Designing a nanobody against a bacterial peptidase

The target is a peptidase from Pseudomonadota, or possibly one domain of it. The site is a largely helical surface that mixes hydrophobic and charged side chains.

Target sequence: MIATIRHKGLRHLYERGETHGVSGDQIKRLRRILILLDNAASLDDLDAMPGMRLHPKTGDLKGMWSLSVTGNWRVVFRFDDGDVNDVDLLDYH

Starting nanobody: QVQLQESGGGLVQAGGSLRLSCAASGNILGINHMGWYRQAPGKEREFVAAIPYNGKPNYADSVKGRFTISRDNAKNTVYLQMNSLKPEDTAVYYCASILLGYWGQGTQVTVSS

Here is the predicted structure of the unmutated complex.
Amino acid sequence: MIATIRHKGLRHLYERGETHGVSGDQIKRLRRILILLDNAASLDDLDAMPGMRLHPKTGDLKGMWSLSVTGNWRVVFRFDDGDVNDVDLLDYH
Amino acid sequence: QVQLQESGGGLVQAGGSLRLSCAASGNILGINHMGWYRQAPGKEREFVAAIPYNGKPNYADSVKGRFTISRDNAKNTVYLQMNSLKPEDTAVYYCASILLGYWGQGTQVTVSS
Repeated sequence: MIATIRHKGLRHLYERGETHGVSGDQIKRLRRILILLDNAASLDDLDAMPGMRLHPKTGDLKGMWSLSVTGNWRVVFRFDDGDVNDVDLLDYH
Repeated sequence: QVQLQESGGGLVQAGGSLRLSCAASGNILGINHMGWYRQAPGKEREFVAAIPYNGKPNYADSVKGRFTISRDNAKNTVYLQMNSLKPEDTAVYYCASILLGYWGQGTQVTVSS
């Protein structure tokens, strides 16, 4: 279950369904990611969806995971025993 | 795949109360985060209240202290208790699965002065 979200636009989408804080072409994908994160019991549940490309992060983001959104955009998060924290929406070049 | 059915709307005098209900059925994926929206004639749909499966409800500033969202998880039902109703609360009220981005058909609430 999602506990904390860093990205303001994504937090508003999750909490209130407000879409103006994220790109219109990402809304459908971000909703699918939020549903997946909110219902996942394990990392295997997160890796089951086509095109999600679950990756562990290294360096400054060690201990986090990423899922693909569109292009170079990623949702990053921490996952611990079904709890999802520090959810963020980042553009990686 | 999720079906949402609102009920409890109607006509009420200013200062009165109504309780809206929303029953969710079908595939329950994405109903952990439920809410209410409303749309008055000629206006954009606006957020009213949301409730996660566990945790604290969230309210629009315009309804704080007057409206209460609650849920019965055993029945997959969400409620909106609306007290101290004002004519400005007149709208079609929609139950929503916030994470799915779907709304029910809506129920009319009319508050007369």

Residues are numbered sequentially along each chain, without an antibody numbering scheme. All structures and outcomes here are computed, and no affinity has been measured.

On the target, one stretch presents Tyr14, Glu15 and Arg16, and a helix presents Leu34, Ile35, Asp38 and Asn39. The starting binder reaches the site with all three CDR loops and with framework residues Tyr37 and Phe47, which meet target Arg16. Each variant is compared with the parent sequence, the best design so far. Changes always refer to the binder.

The first variant is Leu100→Glu in CDR3, where the leucine rests against target Ile35. Modeling suggests that the binder gains a great deal of affinity, and this becomes the parent sequence. Glu100 still lies against Ile35, while binder Gly30 and Asn32 gain hydrogen bonds to target Asn39 and Asp38, respectively. Glutamate may suit a partly exposed position, offering its methylene groups to Ile35 and its charge to water, but its contacts do not explain so large a gain.

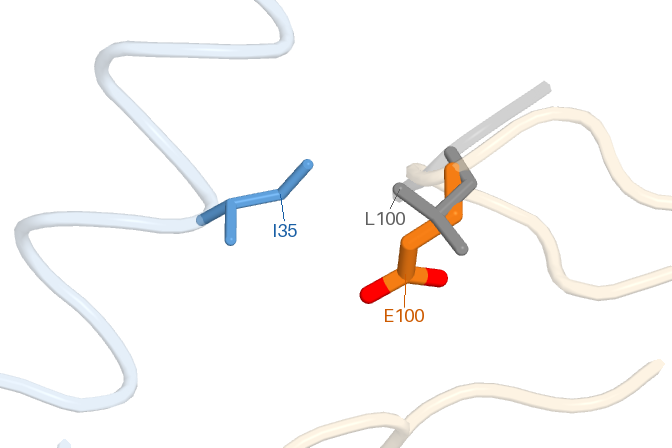
Leu100→Glu beside target Ile35, with the old side chain gray, the new one orange and the target's residues blue. Each close-up shows one of several predicted models, with close polar atoms joined by dashes; the text follows the consensus of the predictions, so the two can differ.

Tyr53→Arg changes a CDR2 residue that has no steady target contact in the parent sequence. Predicted binding is essentially unchanged, and the variant is set aside. The arginine only grazes target Met1, Asp38 and Asn39, while binder Gly30 and Asn32 lose their hydrogen bonds to Asn39. A positive charge near an aspartate looks attractive, but this contact seems too loose to help.

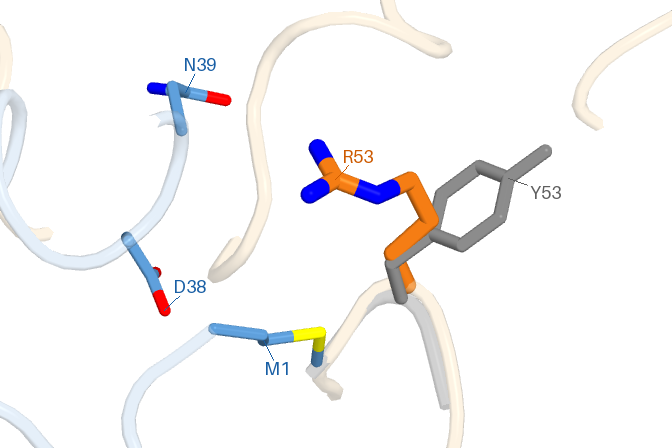
Tyr53→Arg with target Met1, Asp38 and Asn39.

The next variant combines His33→Asn, Tyr53→Arg and Asn54→Ser. His33, in CDR1, lies against target Tyr14 and hydrogen-bonds to it, while the other two have no steady contact. From what the model says, the combination likely enhances binding, and all three changes enter the parent sequence. Asn33 hydrogen-bonds to the backbone of target Tyr14 and Glu15, whereas Arg53 and Ser54 only skim the surface. The compact amide may fit that backbone well, though its contribution is not isolated.

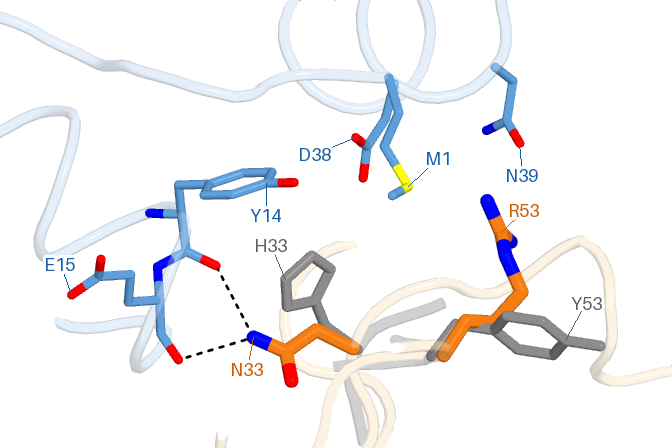
His33→Asn and Tyr53→Arg with target Met1, Tyr14, Glu15, Asp38 and Asn39.

Now consider Asn32→Ser with Pro52→Leu. Asn32 hydrogen-bonds to target Tyr14 and Asp38, and Pro52 in CDR2 has no steady partner. If tested, this variant should come out ahead of the parent sequence, so both changes are kept. Ser32 gives up those bonds, but Leu52 settles against target Glu15. Binder Arg53 now lies against Met1 and hydrogen-bonds to the backbone of Asp38, while Asn33 trades its bond to Glu15 for packing against Tyr14. The gain may reflect a better-seated CDR2, to which either change could contribute.

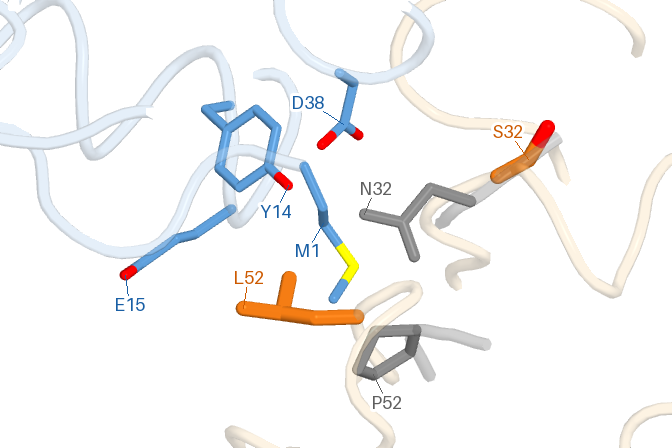
Asn32→Ser and Pro52→Leu with target Met1, Tyr14, Glu15 and Asp38.

Gly30→Ser alters a CDR1 position that by now has no steady target contact. With it, the binder is expected to bind as before, and the parent sequence stands. Serine finds no partner either, which probably explains the tolerance.

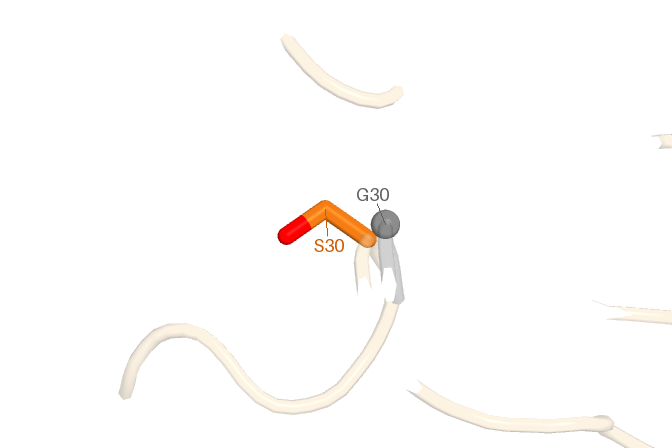
Gly30→Ser, with no target residue close enough to be drawn.

Arg53→Val, Ile98→Trp and Glu100→Val come together. Arg53 touches target Met1 and hydrogen-bonds to Asp38 and Asn39, Ile98 in CDR3 rests on Arg16, and Glu100 meets Ile35. Modeling suggests that the binder loses affinity, and the changes are dropped. Trp98 spreads over target Glu15, Arg16 and Gly17 and bonds to the backbone of Leu13 and Tyr14. Val100 still meets Ile35, but Val53 keeps only a contact with Asp38. Losing the arginine's hydrogen bonds or the glutamate's charge may outweigh the broader contact, or tryptophan may itself fit poorly.

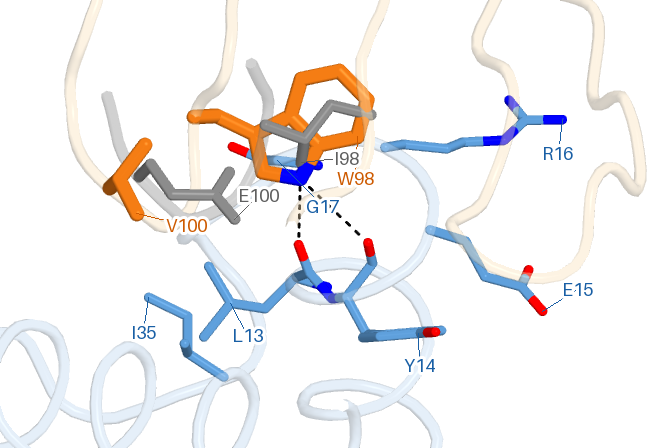
Ile98→Trp and Glu100→Val with target Leu13 through Gly17 and Ile35.

Ala50→Arg, Ser54→Thr and Asn58→Tyr all fall in CDR2. Ala50 brushes target Glu15, Ser54 brushes Met1, and Asn58 hydrogen-bonds to Arg16. Predicted binding is sharply reduced, so none is kept. Arg50 bonds to the backbone of Glu15 but brings its positive charge close to target Arg16. Tyr58 loses the bond to Arg16, and binder Tyr37 and Phe47 lose hold of it too. Repulsion and crowding around that arginine are plausible causes.

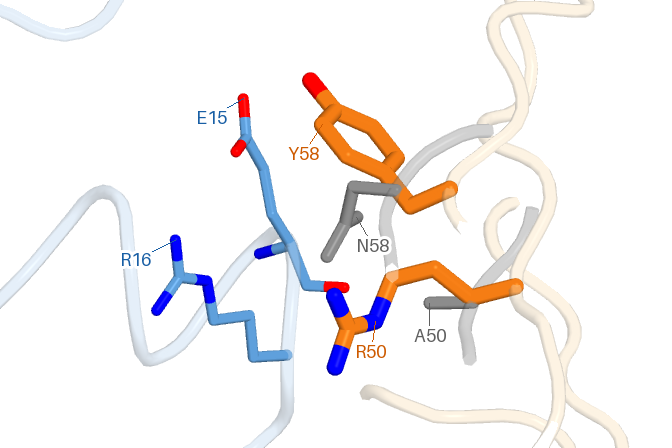
Ala50→Arg and Asn58→Tyr with target Glu15 and Arg16.

Ile98→Thr and Leu99→Ile change neighbors in CDR3. Ile98 rests on target Arg16, and Leu99 sits among Tyr14, Leu34 and Ile35. From what the model says, the pair likely diminishes binding greatly, and it is discarded. Yet Ile99 keeps the same partners, and Thr98 touches Glu15 and Arg16 and bonds to the backbone of Tyr14. The contacts do not explain the loss, though a more polar residue at 98 or earlier branching at 99 may spoil the fit.

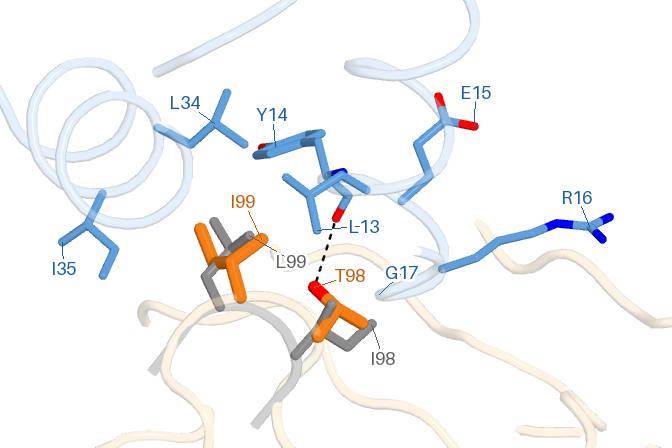
Ile98→Thr and Leu99→Ile with target Leu13 through Gly17, Leu34 and Ile35.

Ile31→Lys replaces a CDR1 residue in marginal contact with target Asn39. If tested, it should come out level with the parent sequence, which stays in place. Lysine reaches Asn39 just as faintly, suggesting a peripheral position where a charge can remain in water.

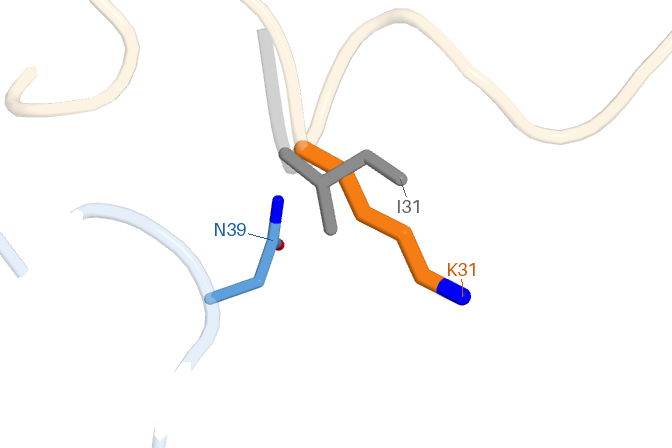
Ile31→Lys near target Asn39.

Leu52→Phe, Ile98→Leu and Leu99→Tyr alter the residues lying against target Glu15, Arg16 and the Tyr14, Leu34 and Ile35 patch, respectively. The binder is now expected to bind far less readily, and the variant is dropped. The model cannot place it reliably, so no new contacts can be read. The aromatic rings may be too bulky, but no single change can be blamed.

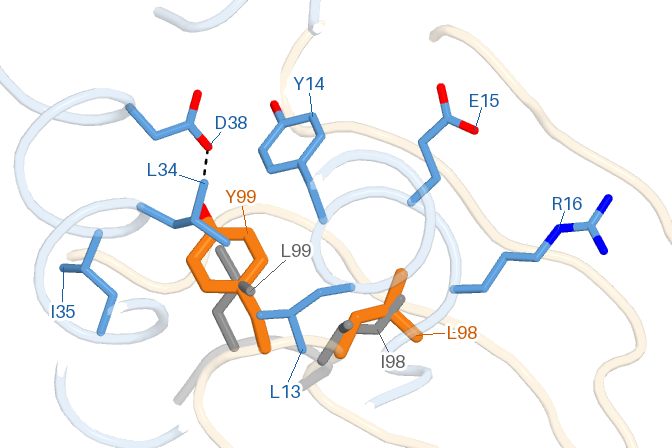
Ile98→Leu and Leu99→Tyr with target Leu13 through Arg16, Leu34, Ile35 and Asp38.

Ile98→Val shortens the side chain resting on target Arg16. Modeling suggests that the binder retains its affinity, and the parent sequence keeps isoleucine. Valine holds the same contact, and binder Leu99 additionally reaches target Leu13. Both residues are hydrophobic and branched at the beta carbon, so the extra carbon appears dispensable.

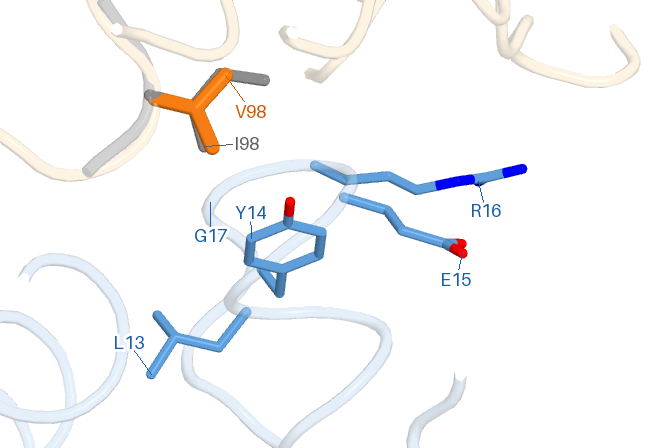
Ile98→Val with target Leu13 through Gly17.

Leu52→Ala trims the side chain lying against target Glu15. Predicted binding is reduced, and leucine stays. Alanine has no steady contact, and binder Arg53 no longer packs against target Asp38. New hydrogen bonds from binder Gly30 and Asn58 apparently do not compensate. This suggests that leucine helps by covering the hydrocarbon part of Glu15, and perhaps by supporting its neighbor.

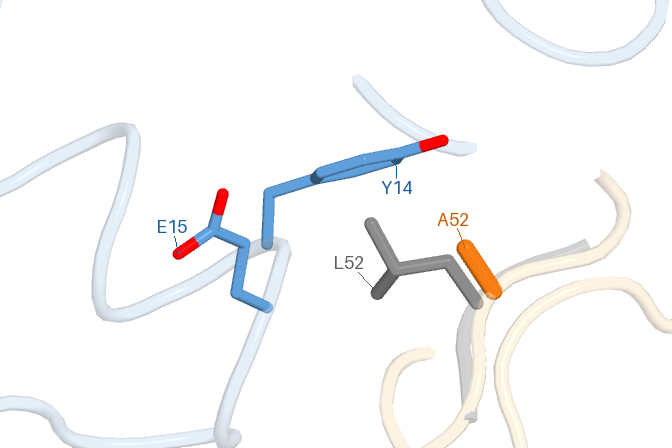
Leu52→Ala with target Tyr14 and Glu15.

Ile98→Met again changes the residue on target Arg16. From what the model says, it likely diminishes binding, and it is not kept. Methionine touches more of the target, covering Glu15 and Gly17 as well. Since valine is tolerated, a compact, branched hydrophobic shape may matter more here than reach, and a flexible chain may cost more to hold still.

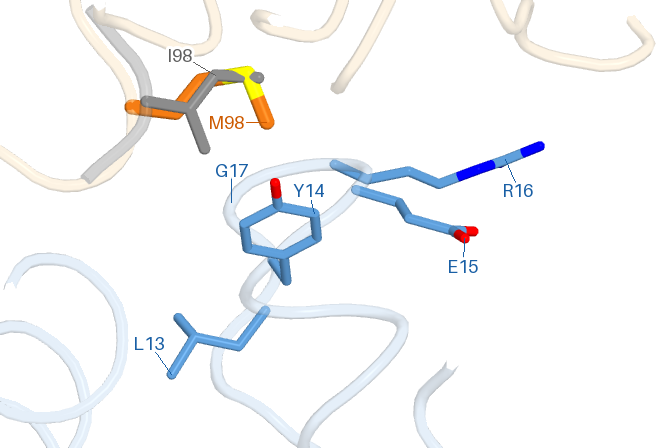
Ile98→Met with target Leu13 through Gly17.

Leu99→Thr changes only the residue among target Tyr14, Leu34 and Ile35. If tested, it should come out far behind the parent sequence, so leucine remains. Threonine keeps Ile35 but loses Tyr14 and Leu34. A short, polar side chain probably leaves this hydrophobic patch poorly filled.

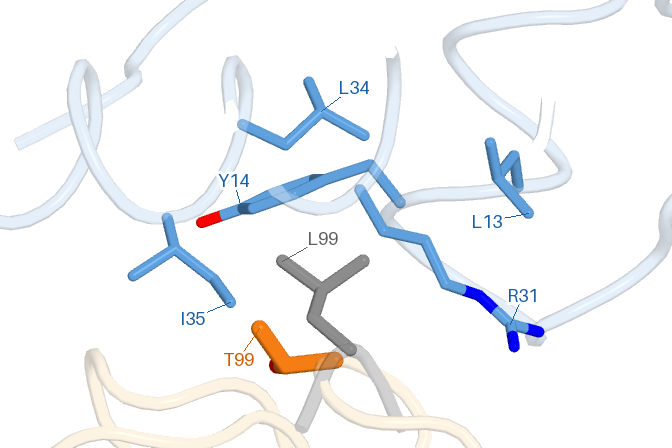
Leu99→Thr with target Leu13, Tyr14, Arg31, Leu34 and Ile35.

Arg53→Phe is combined with Ile98→Thr and Leu99→Ile. The original residues meet target Met1, Asp38 and Asn39 from position 53, Arg16 from 98, and the hydrophobic patch from 99. The binder is expected to bind much less readily, and the changes are discarded. Phe53 has no steady contact, while Thr98 and Ile99 keep their partners and add hydrogen bonds involving backbone atoms. The CDR3 pair already fares very poorly without Phe53, so the cost of losing the arginine cannot be separated out.

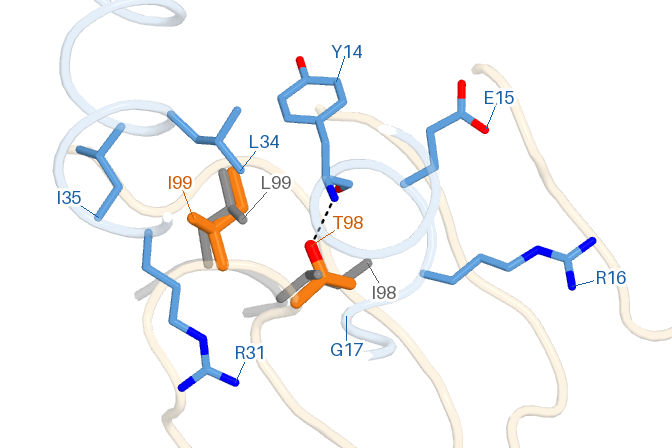
Ile98→Thr and Leu99→Ile with target Tyr14 through Gly17, Arg31, Leu34 and Ile35.

Asn33→His comes with Lys56→Arg and Pro57→Leu. Asn33 lies against target Tyr14 and bonds to its backbone, while the two CDR2 residues have no steady contact. Modeling suggests a large loss of affinity, and the parent sequence stands. His33 still touches and hydrogen-bonds to Tyr14, Arg56 forms a salt bridge with target Glu15, and Leu57 finds no partner. Binder Arg53 loses its packing against Asp38. Histidine may fit less well, or removing proline may loosen the loop, but the changes cannot be untangled.

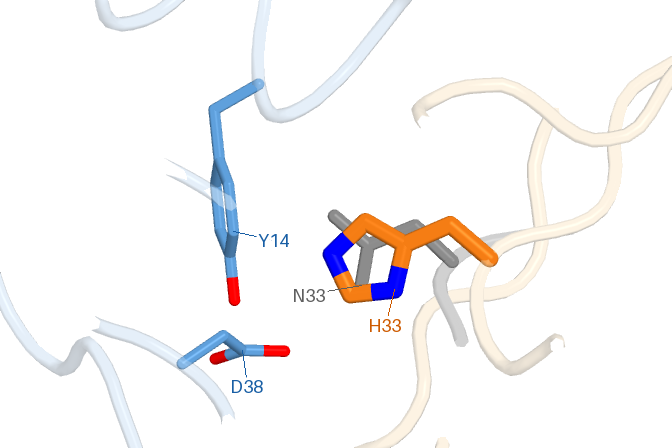
Asn33→His with target Tyr14 and Asp38.

The best design overall is the fourth variant, carrying Asn32→Ser, His33→Asn, Pro52→Leu, Tyr53→Arg, Asn54→Ser and Leu100→Glu. It is predicted to bind far better than the starting nanobody, and its interface is modelled with confidence.

Final sequence: QVQLQESGGGLVQAGGSLRLSCAASGNILGISNMGWYRQAPGKEREFVAAILRSGKPNYADSVKGRFTISRDNAKNTVYLQMNSLKPEDTAVYYCASILEGYWGQGTQVTVSS

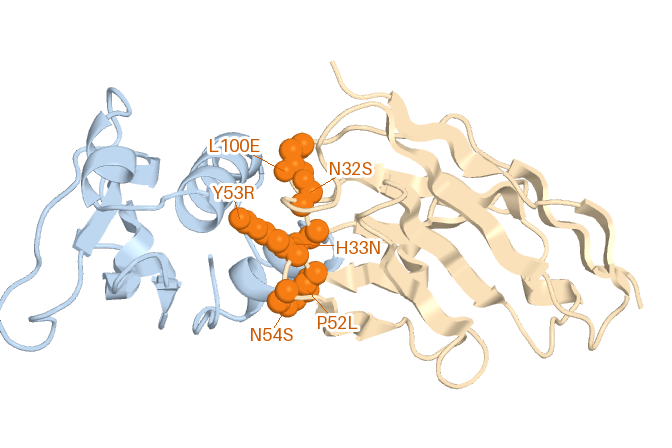
The final complex, with the target pale blue, the binder pale orange and side chains that differ from the start as orange spheres.

For this target, the predictions favor leucine at binder position 99 to fill the patch formed by target Tyr14, Leu34 and Ile35, with glutamate at 100 beside Ile35. Target Arg16 is best met by isoleucine or valine at 98, together with binder Tyr37, Phe47, Asn58 and the backbone of Tyr59. Leucine at 52 covers target Glu15. Asparagine at 33 bonds to the backbone of Tyr14 and arginine at 53 engages Asp38 and Asn39, although both earn their places only in combination. Binder positions 30 and 31 tolerate the changes tried.

The predictions argue against a short polar residue at 99, methionine at 98 and alanine at 52. Less certainly, they also disfavor added bulk at these positions and a positive charge beside target Arg16. A new hydrogen bond or salt bridge is a poor guide by itself, since several variants gain one and are still predicted to bind worse.